Mutating a minibinder against a DUF2141 protein

The target was a DUF2141 domain-containing protein from Cyclobacteriaceae.

Target sequence: MSSLVFFMLYFWMATPINTQFSVTFTNLPSNQGYVYVLLFNQPDGFPNQPHKAYRNFKVPIREGAAELSISGLPVGTYAISTFHDHDNDGVLRTGAFGIPKDAYGFSNNAKGLFGPPPFEKAAFRLQEVPKKISIRMNL

Starting binder sequence: QDEDDIEAAMREGLEWFERTLKELEENASSSSSDDDDDDFMREAQAGLAQMMYQIYLEGAREAAEEEQ

The predicted pose of the binder on its target:
Amino acid sequence: MSSLVFFMLYFWMATPINTQFSVTFTNLPSNQGYVYVLLFNQPDGFPNQPHKAYRNFKVPIREGAAELSISGLPVGTYAISTFHDHDNDGVLRTGAFGIPKDAYGFSNNAKGLFGPPPFEKAAFRLQEVPKKISIRMNL
Amino acid sequence: QDEDDIEAAMREGLEWFERTLKELEENASSSSSDDDDDDFMREAQAGLAQMMYQIYLEGAREAAEEEQ
């Protein structure tokens, strides 16, 4: 039995397995529409390029909140960008004084000035221990 | 320091805004598929443009409040 076979078996046993991950989206202005979720596993494309996101989700809203549960993600570093589009018609909506009313948010409740936070401020790690996070949406 | 941080953030925000608009134009022109995933991507692009606008306005509002 060669050393290469022993290394192959050891590598198999050391690979990361199931993660359990859930995120709750709070401070939503209504139950209408969906929460769009972009899950990134690397900085490129964060926060606004869904083609570069690892996964994309469209989450329904119930009782003023939305919840997303995912299992089986590899161990690693992730970040979430999210927004609420309450009627899916692509029309920019503005409130008083021209301020849009659709909510948005980032993991770790990260914020930037005049733009999104960098990936590093929104980044969180998924490991073997179940992880629950919440994102409070900005209005 | 605060003024330097604000100025840098404004510059980064404008660069992000310009790049995002350019990428949204490129993605829209290249999007011509039958898949439901492509419909999701087009829906997300509209919402992302609105999110970008809201983030910039939020920053301007917060900067004005800190001067009080």

Nothing was measured in a laboratory: every structure and outcome here was a computed prediction.

The first step gave the binder isoleucine in place of Leu21, and arginine in place of both Glu43 and Gln50. Leu21, in the first helix, had no steady contact. In the second helix, Glu43 had hydrogen-bonded to target Tyr36 and paired with Lys58, while Gln50 lay against target Leu92 and Asp102. Predicted binding was stronger, and the mutations were kept. The binder shifted, Arg43 and Arg50 formed salt bridges with target Asp85 and Asp102 respectively, and Ile21 grazed target Ile99. Charge complementarity probably contributed.

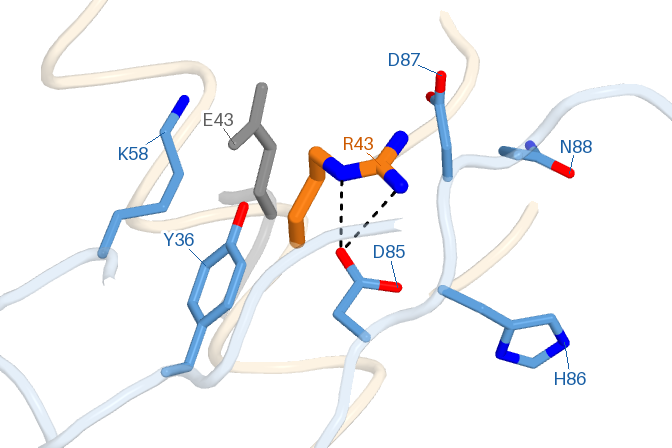
Arginine (orange) in place of binder Glu43 (gray), with target residues including Tyr36, Lys58 and Asp85 in blue. These views use one predicted model apiece and draw its polar contacts as dashes; the text follows the consensus of the predictions, so the two can differ.

Next came aspartate in place of Glu18, asparagine in place of Arg43 and alanine in place of Gly47. Glu18 had touched target Ile99, Arg43 had bridged to target Asp85, and Gly47 had brushed target Phe83 and Asp102. The set was expected to hurt and was dropped. No reliable binding arrangement emerged, leaving a lost salt bridge or crowding at position 47 as guesses.

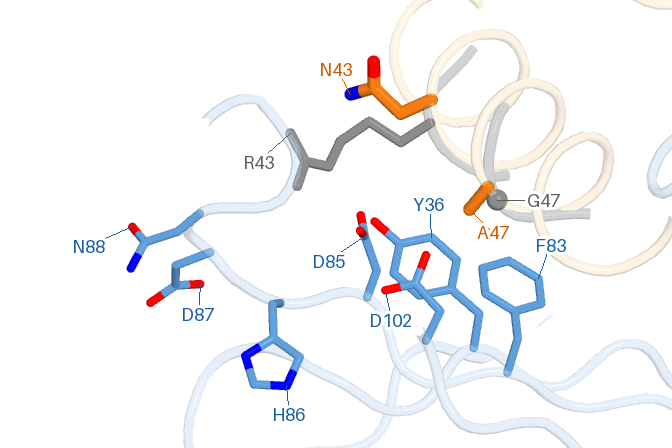
Asparagine and alanine in place of Arg43 and Gly47, near target Phe83, Asp85 and Asp102.

The third step put tyrosine in place of Phe40 and proline in place of Ala44. Phe40 had rested on the target's strands at Tyr36, Asn56, Phe57 and Lys58, and Ala44 on target Tyr36 and Pro50. The pair was predicted to destabilize the complex greatly and was discarded. The binder could not be placed with confidence; proline may have disrupted its second helix.

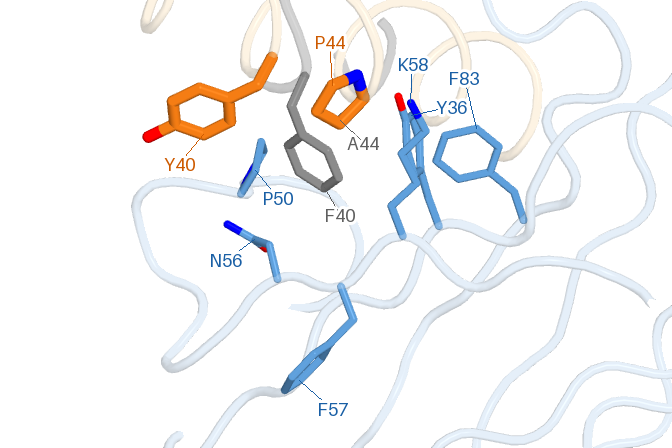
Tyrosine and proline in place of Phe40 and Ala44, near target Tyr36, Pro50 and Phe57.

Alanine was then tried in place of Arg43, with leucine in place of both Ala44 and Ala63. Arg43 and Ala44 had shared target Tyr36, and Ala63 had just reached target Phe114. Predicted binding was essentially unchanged, so the best design so far stood. The Asp85 salt bridge vanished, but Leu44 also reached target Leu38, Asn56 and Phe83, and Leu63 settled on Phe114. Added nonpolar contact may have offset the loss.

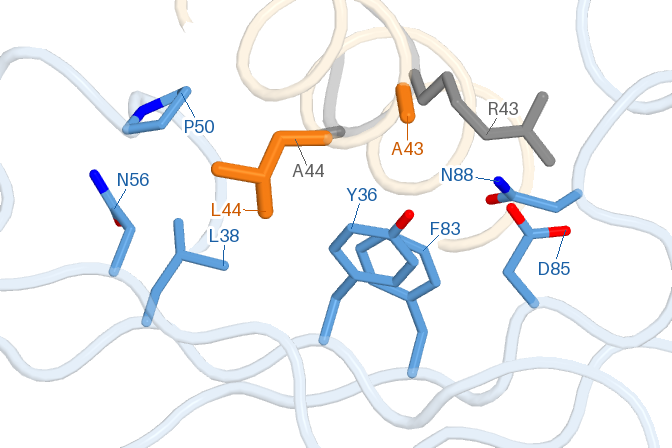
Alanine and leucine in place of Arg43 and Ala44, near target Tyr36, Leu38 and Phe83.

The fifth step paired alanine in place of Arg43 with threonine in place of Met51. Arg43 had engaged target Tyr36 and Asp85, and Met51 had nestled among target Pro47, Tyr104 and Phe106. The modelled interaction got weaker, and neither mutation was kept. Ala43 retained only Tyr36, and Thr51 only Tyr104, suggesting that threonine was too short for this nonpolar patch.

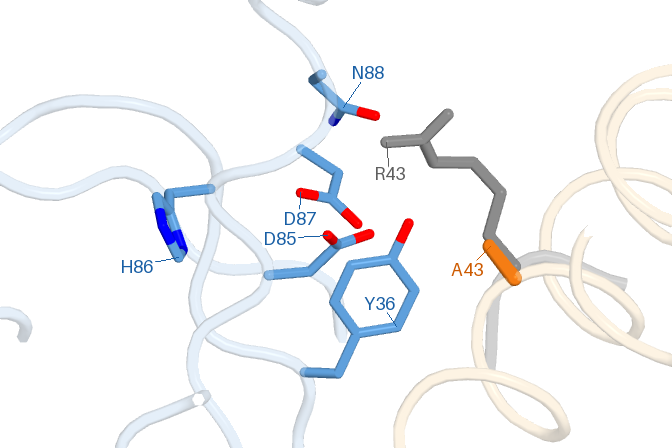
Alanine in place of Arg43, beside target Tyr36 and Asp85.

Another step introduced phenylalanine in place of Glu18, isoleucine in place of Phe40 and lysine in place of Met51. These had met the target at Ile99, around Tyr36 and around Tyr104, respectively. The variant was expected to be a far weaker binder and was set aside. Its placement was uncertain, but burying lysine's charge among aromatic rings was plausibly costly.

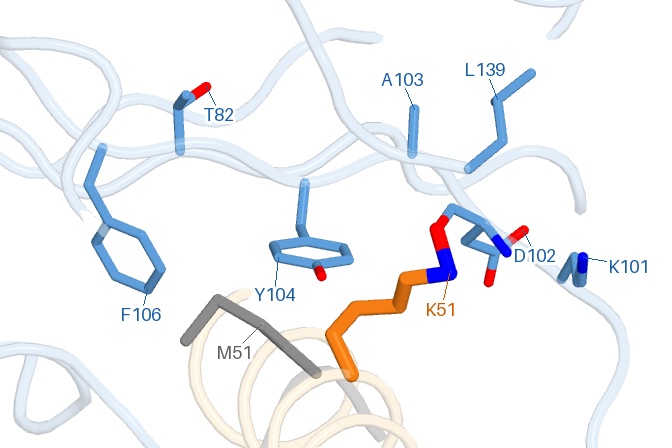
Lysine in place of Met51, near target Tyr104 and Phe106.

The seventh step put tyrosine in place of Arg50, leucine in place of Tyr56 and lysine in place of Arg61. Arg50 had paired with target Asp102, Tyr56 had covered the target's Phe114–Pro116 loop, and Arg61 had skimmed target Phe97. Predicted binding was much weaker, and the set was rejected. No dependable complex was modelled, though losing both a charge pair and a broad ring could explain the result.

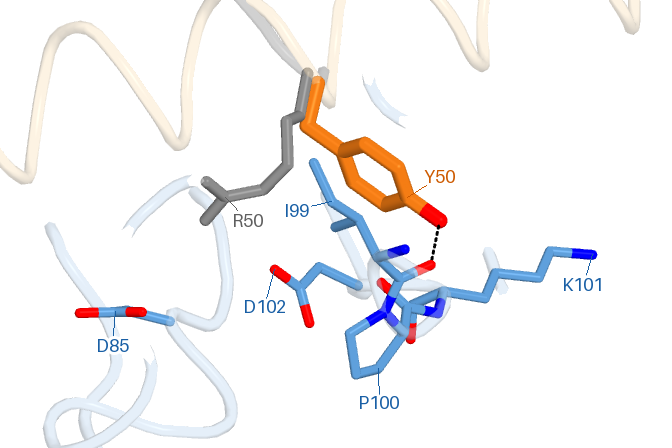
Tyrosine in place of Arg50, near target Pro100 and Asp102.

Phenylalanine in place of Met41, threonine in place of Tyr56 and glutamine in place of Gly59 followed. Met41 had touched target Pro50 and His51, while Tyr56 and, faintly, Gly59 met the target's Phe114 loop. These mutations were predicted to destabilize the complex and were dropped. Phe41 kept the same partners and Gln59 hydrogen-bonded to the loop's backbone, but Thr56 lost contact. The new bonds apparently did not make up for the missing ring.

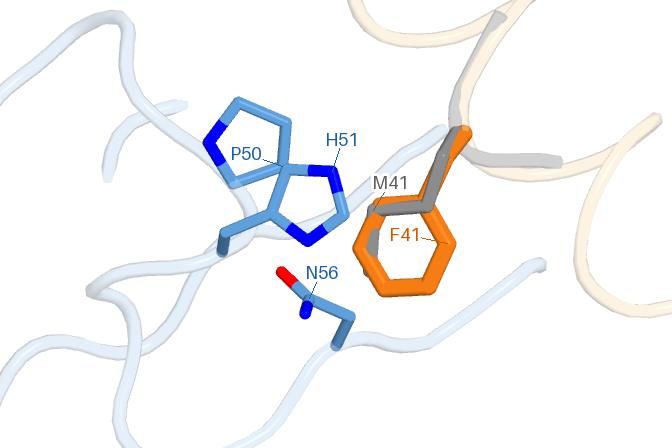
Phenylalanine in place of Met41, beside target Pro50 and His51.

The ninth step brought isoleucine in place of Asp39, which had no steady partner, and arginine in place of Gln45, which touched target Pro50. The modelled interaction got stronger, making this the best design so far. Ile39 remained unengaged and Arg45 still lay on Pro50, so the contacts did not explain the gain.

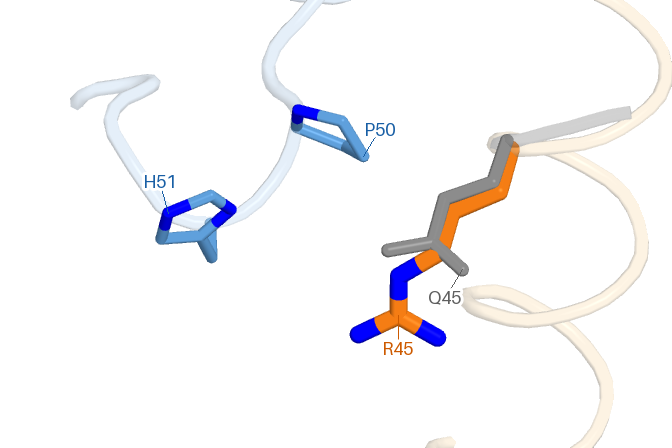
Arginine in place of Gln45, near target Pro50 and His51.

That design then received alanine in place of Arg43, phenylalanine in place of Met51 and tryptophan in place of Met52. Arg43 had paired with target Asp85 and Asp87, Met51 had occupied the target's Tyr104 patch, and Met52 had touched target Asn48 and Pro116. The combination was expected to hurt badly and was abandoned. The binder found no convincing position, perhaps because rigid rings could not fit where flexible methionines had.

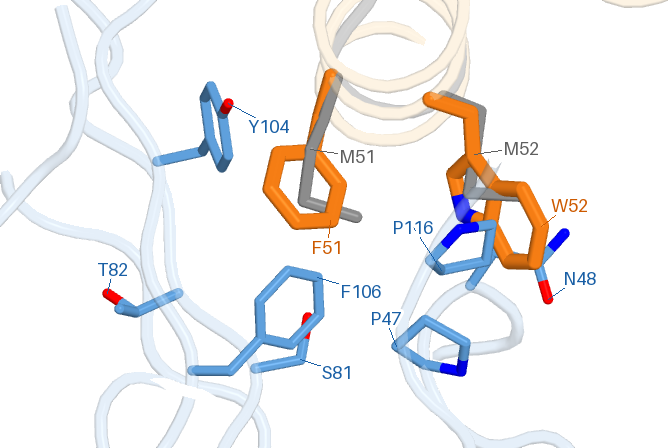
Phenylalanine and tryptophan in place of Met51 and Met52, near target Asn48, Tyr104 and Pro116.

The eleventh step put serine in place of Phe40, glutamine in place of Arg50 and aspartate in place of Gln54. Phe40 had covered the target's strands, while Arg50 and Gln54 held target Asp102 by its side chain and backbone, respectively. Predicted binding was far weaker, and nothing was kept. The geometry was unreliable, but lost packing and an acid near Asp102 were both plausible causes.

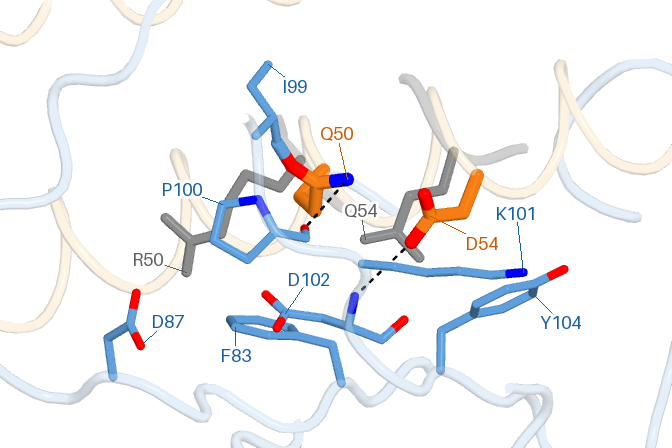
Glutamine and aspartate in place of Arg50 and Gln54, near target Lys101 and Asp102.

Leucine in place of Ala44 returned, now with glutamate in place of Arg45; both old residues had touched target Pro50. The modelled interaction stayed about the same, and the pair was not adopted. Leu44 again spread to target Leu38 and Phe83, and Glu45 hydrogen-bonded to target His51, but binder Met51 left target Pro47. Gains and losses may have cancelled.

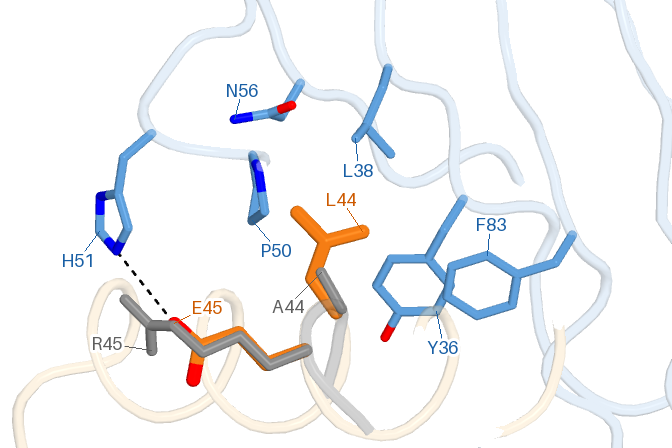
Leucine and glutamate in place of Ala44 and Arg45, near target Leu38, Pro50 and His51.

The thirteenth step combined lysine in place of Gly13, glutamate in place of Arg45 and leucine in place of Glu66. Only Arg45 had made steady contact, with target Pro50. The set was predicted to stabilize the complex and was carried forward. Lys13 had no steady partner and Glu45 stayed on Pro50, while Leu66 joined binder Ile6, Met10 and Glu62 around target Phe114. Enclosing that ring with both helices was the likeliest benefit.

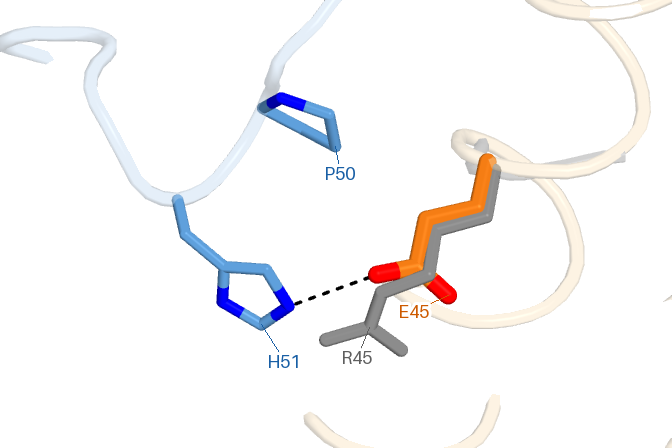
Glutamate in place of Arg45, beside target Pro50 and His51.

Serine in place of Arg43 and aspartate in place of Gln54 came next. Arg43 had bridged to target Asp85, and Gln54 had touched target Lys101 and Tyr104 while bonding to the Asp102 backbone. Expected to be a weaker binder, the variant was discarded. Ser43 kept only target Tyr36 and Asp54 only Lys101, so the shorter side chains probably could not sustain the polar links.

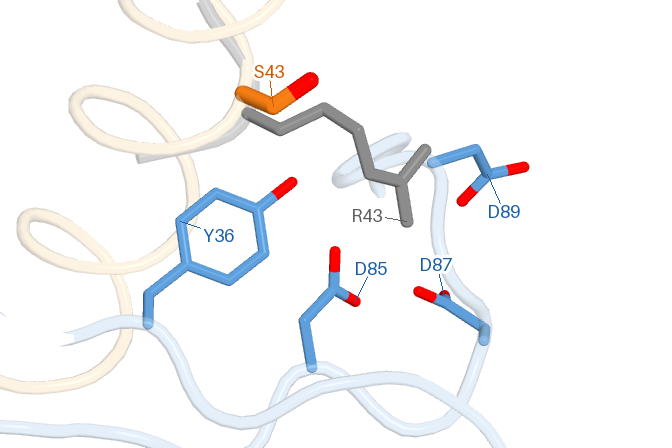
Serine in place of Arg43, near target Tyr36 and Asp85.

The fifteenth step put leucine in place of Arg43, phenylalanine in place of Tyr53 and aspartate in place of Glu62, whose target partners had included Asp85, Ile99 and Phe114, respectively. The modelled interaction got much weaker, and the set was dropped. The binder shifted: Leu43 only skimmed the target, Phe53 and Asp62 lost contact, and binder Glu18 approached target Asp87. Lost anchoring and repulsion between these acids may both have contributed.

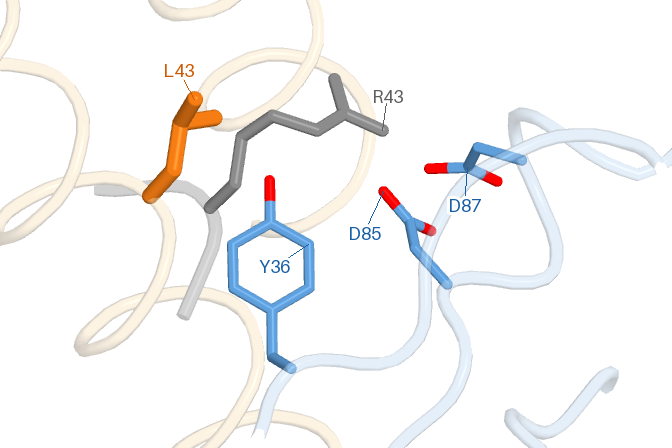
Leucine in place of Arg43, near target Tyr36, Asp85 and Asp87.

Then came valine in place of Ile6, asparagine in place of Tyr53 and isoleucine in place of Leu66. Ile6 and Leu66 had pressed against target Phe114, and Tyr53 against target Ile99. Predicted binding was far weaker, so the best design so far stood. Val6 and Asn53 lost contact, Ile66 scarcely reached Phe114, and binder Glu18, Ile21 and Arg50 also left Ile99. Both nonpolar sites seemed sensitive to side-chain length and shape.

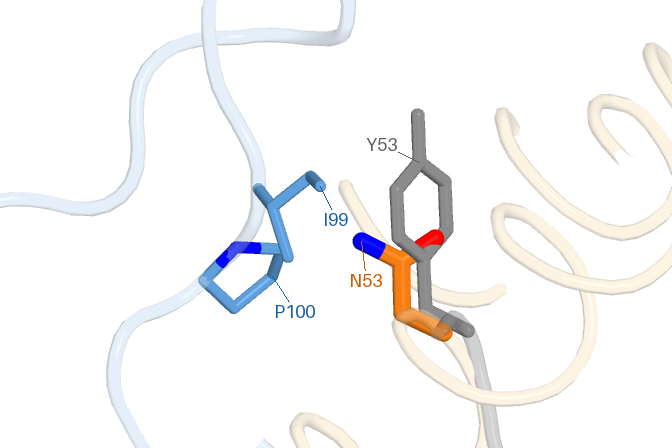
Asparagine in place of Tyr53, near target Ile99 and Pro100.

The seventeenth step put isoleucine in place of Met10, tyrosine in place of Phe17 and leucine in place of Ala63. Met10 and, marginally, Ala63 had touched target Phe114, while Phe17 had brushed target Asn48. The mutations were expected to help and were kept. Ile10 and Leu63 both lay against Phe114, as did binder Tyr56, and Tyr17 hydrogen-bonded to Asn48. Together these probably outweighed the loss of binder Glu18's contact with target Ile99.

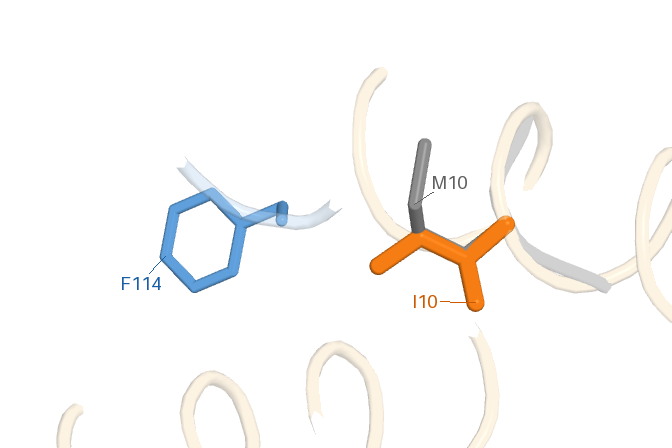
Isoleucine in place of Met10, beside target Phe114.

This design was the best overall, with predicted binding far stronger than at the start. It had acquired Ile10, Lys13, Tyr17, Ile21, Ile39, Arg43, Glu45, Arg50, Leu63 and Leu66.

Final binder sequence: QDEDDIEAAIREKLEWYERTIKELEENASSSSSDDDDDIFMRRAEAGLARMMYQIYLEGARELAELEQ

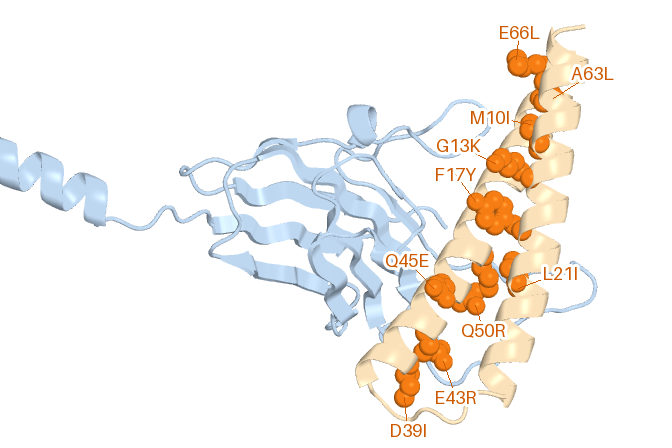
The final complex, with the target pale blue, the binder pale orange and side chains that differ from the start as orange spheres.

Because mutations came in groups, the preferences at single positions remained inferences. The predictions favored a largely nonpolar face on the binder's second helix: Phe40 on the strands around target Tyr36, Leu48 against target Leu38 and Phe83, Met51 and Ile55 against target Tyr104 and Phe106, and flexible Met52 by target Pro116. They also favored surrounding target Phe114 with aliphatic side chains at binder positions 6, 10, 63 and 66 and the ring of Tyr56, and covering target Ile99 with binder Ile21 and Tyr53. The preferred polar partners were arginines at 43 and 50 for target Asp85 and Asp102, tyrosine at 17 for target Asn48, and neutral glutamine at 54.

The predictions disfavored combinations that put proline in the second helix, shrank the aromatic residues at 40, 53 or 56, replaced the methionines at 51 and 52, or placed an acid at 54. Giving up Arg43 was tolerated only alongside added nonpolar packing.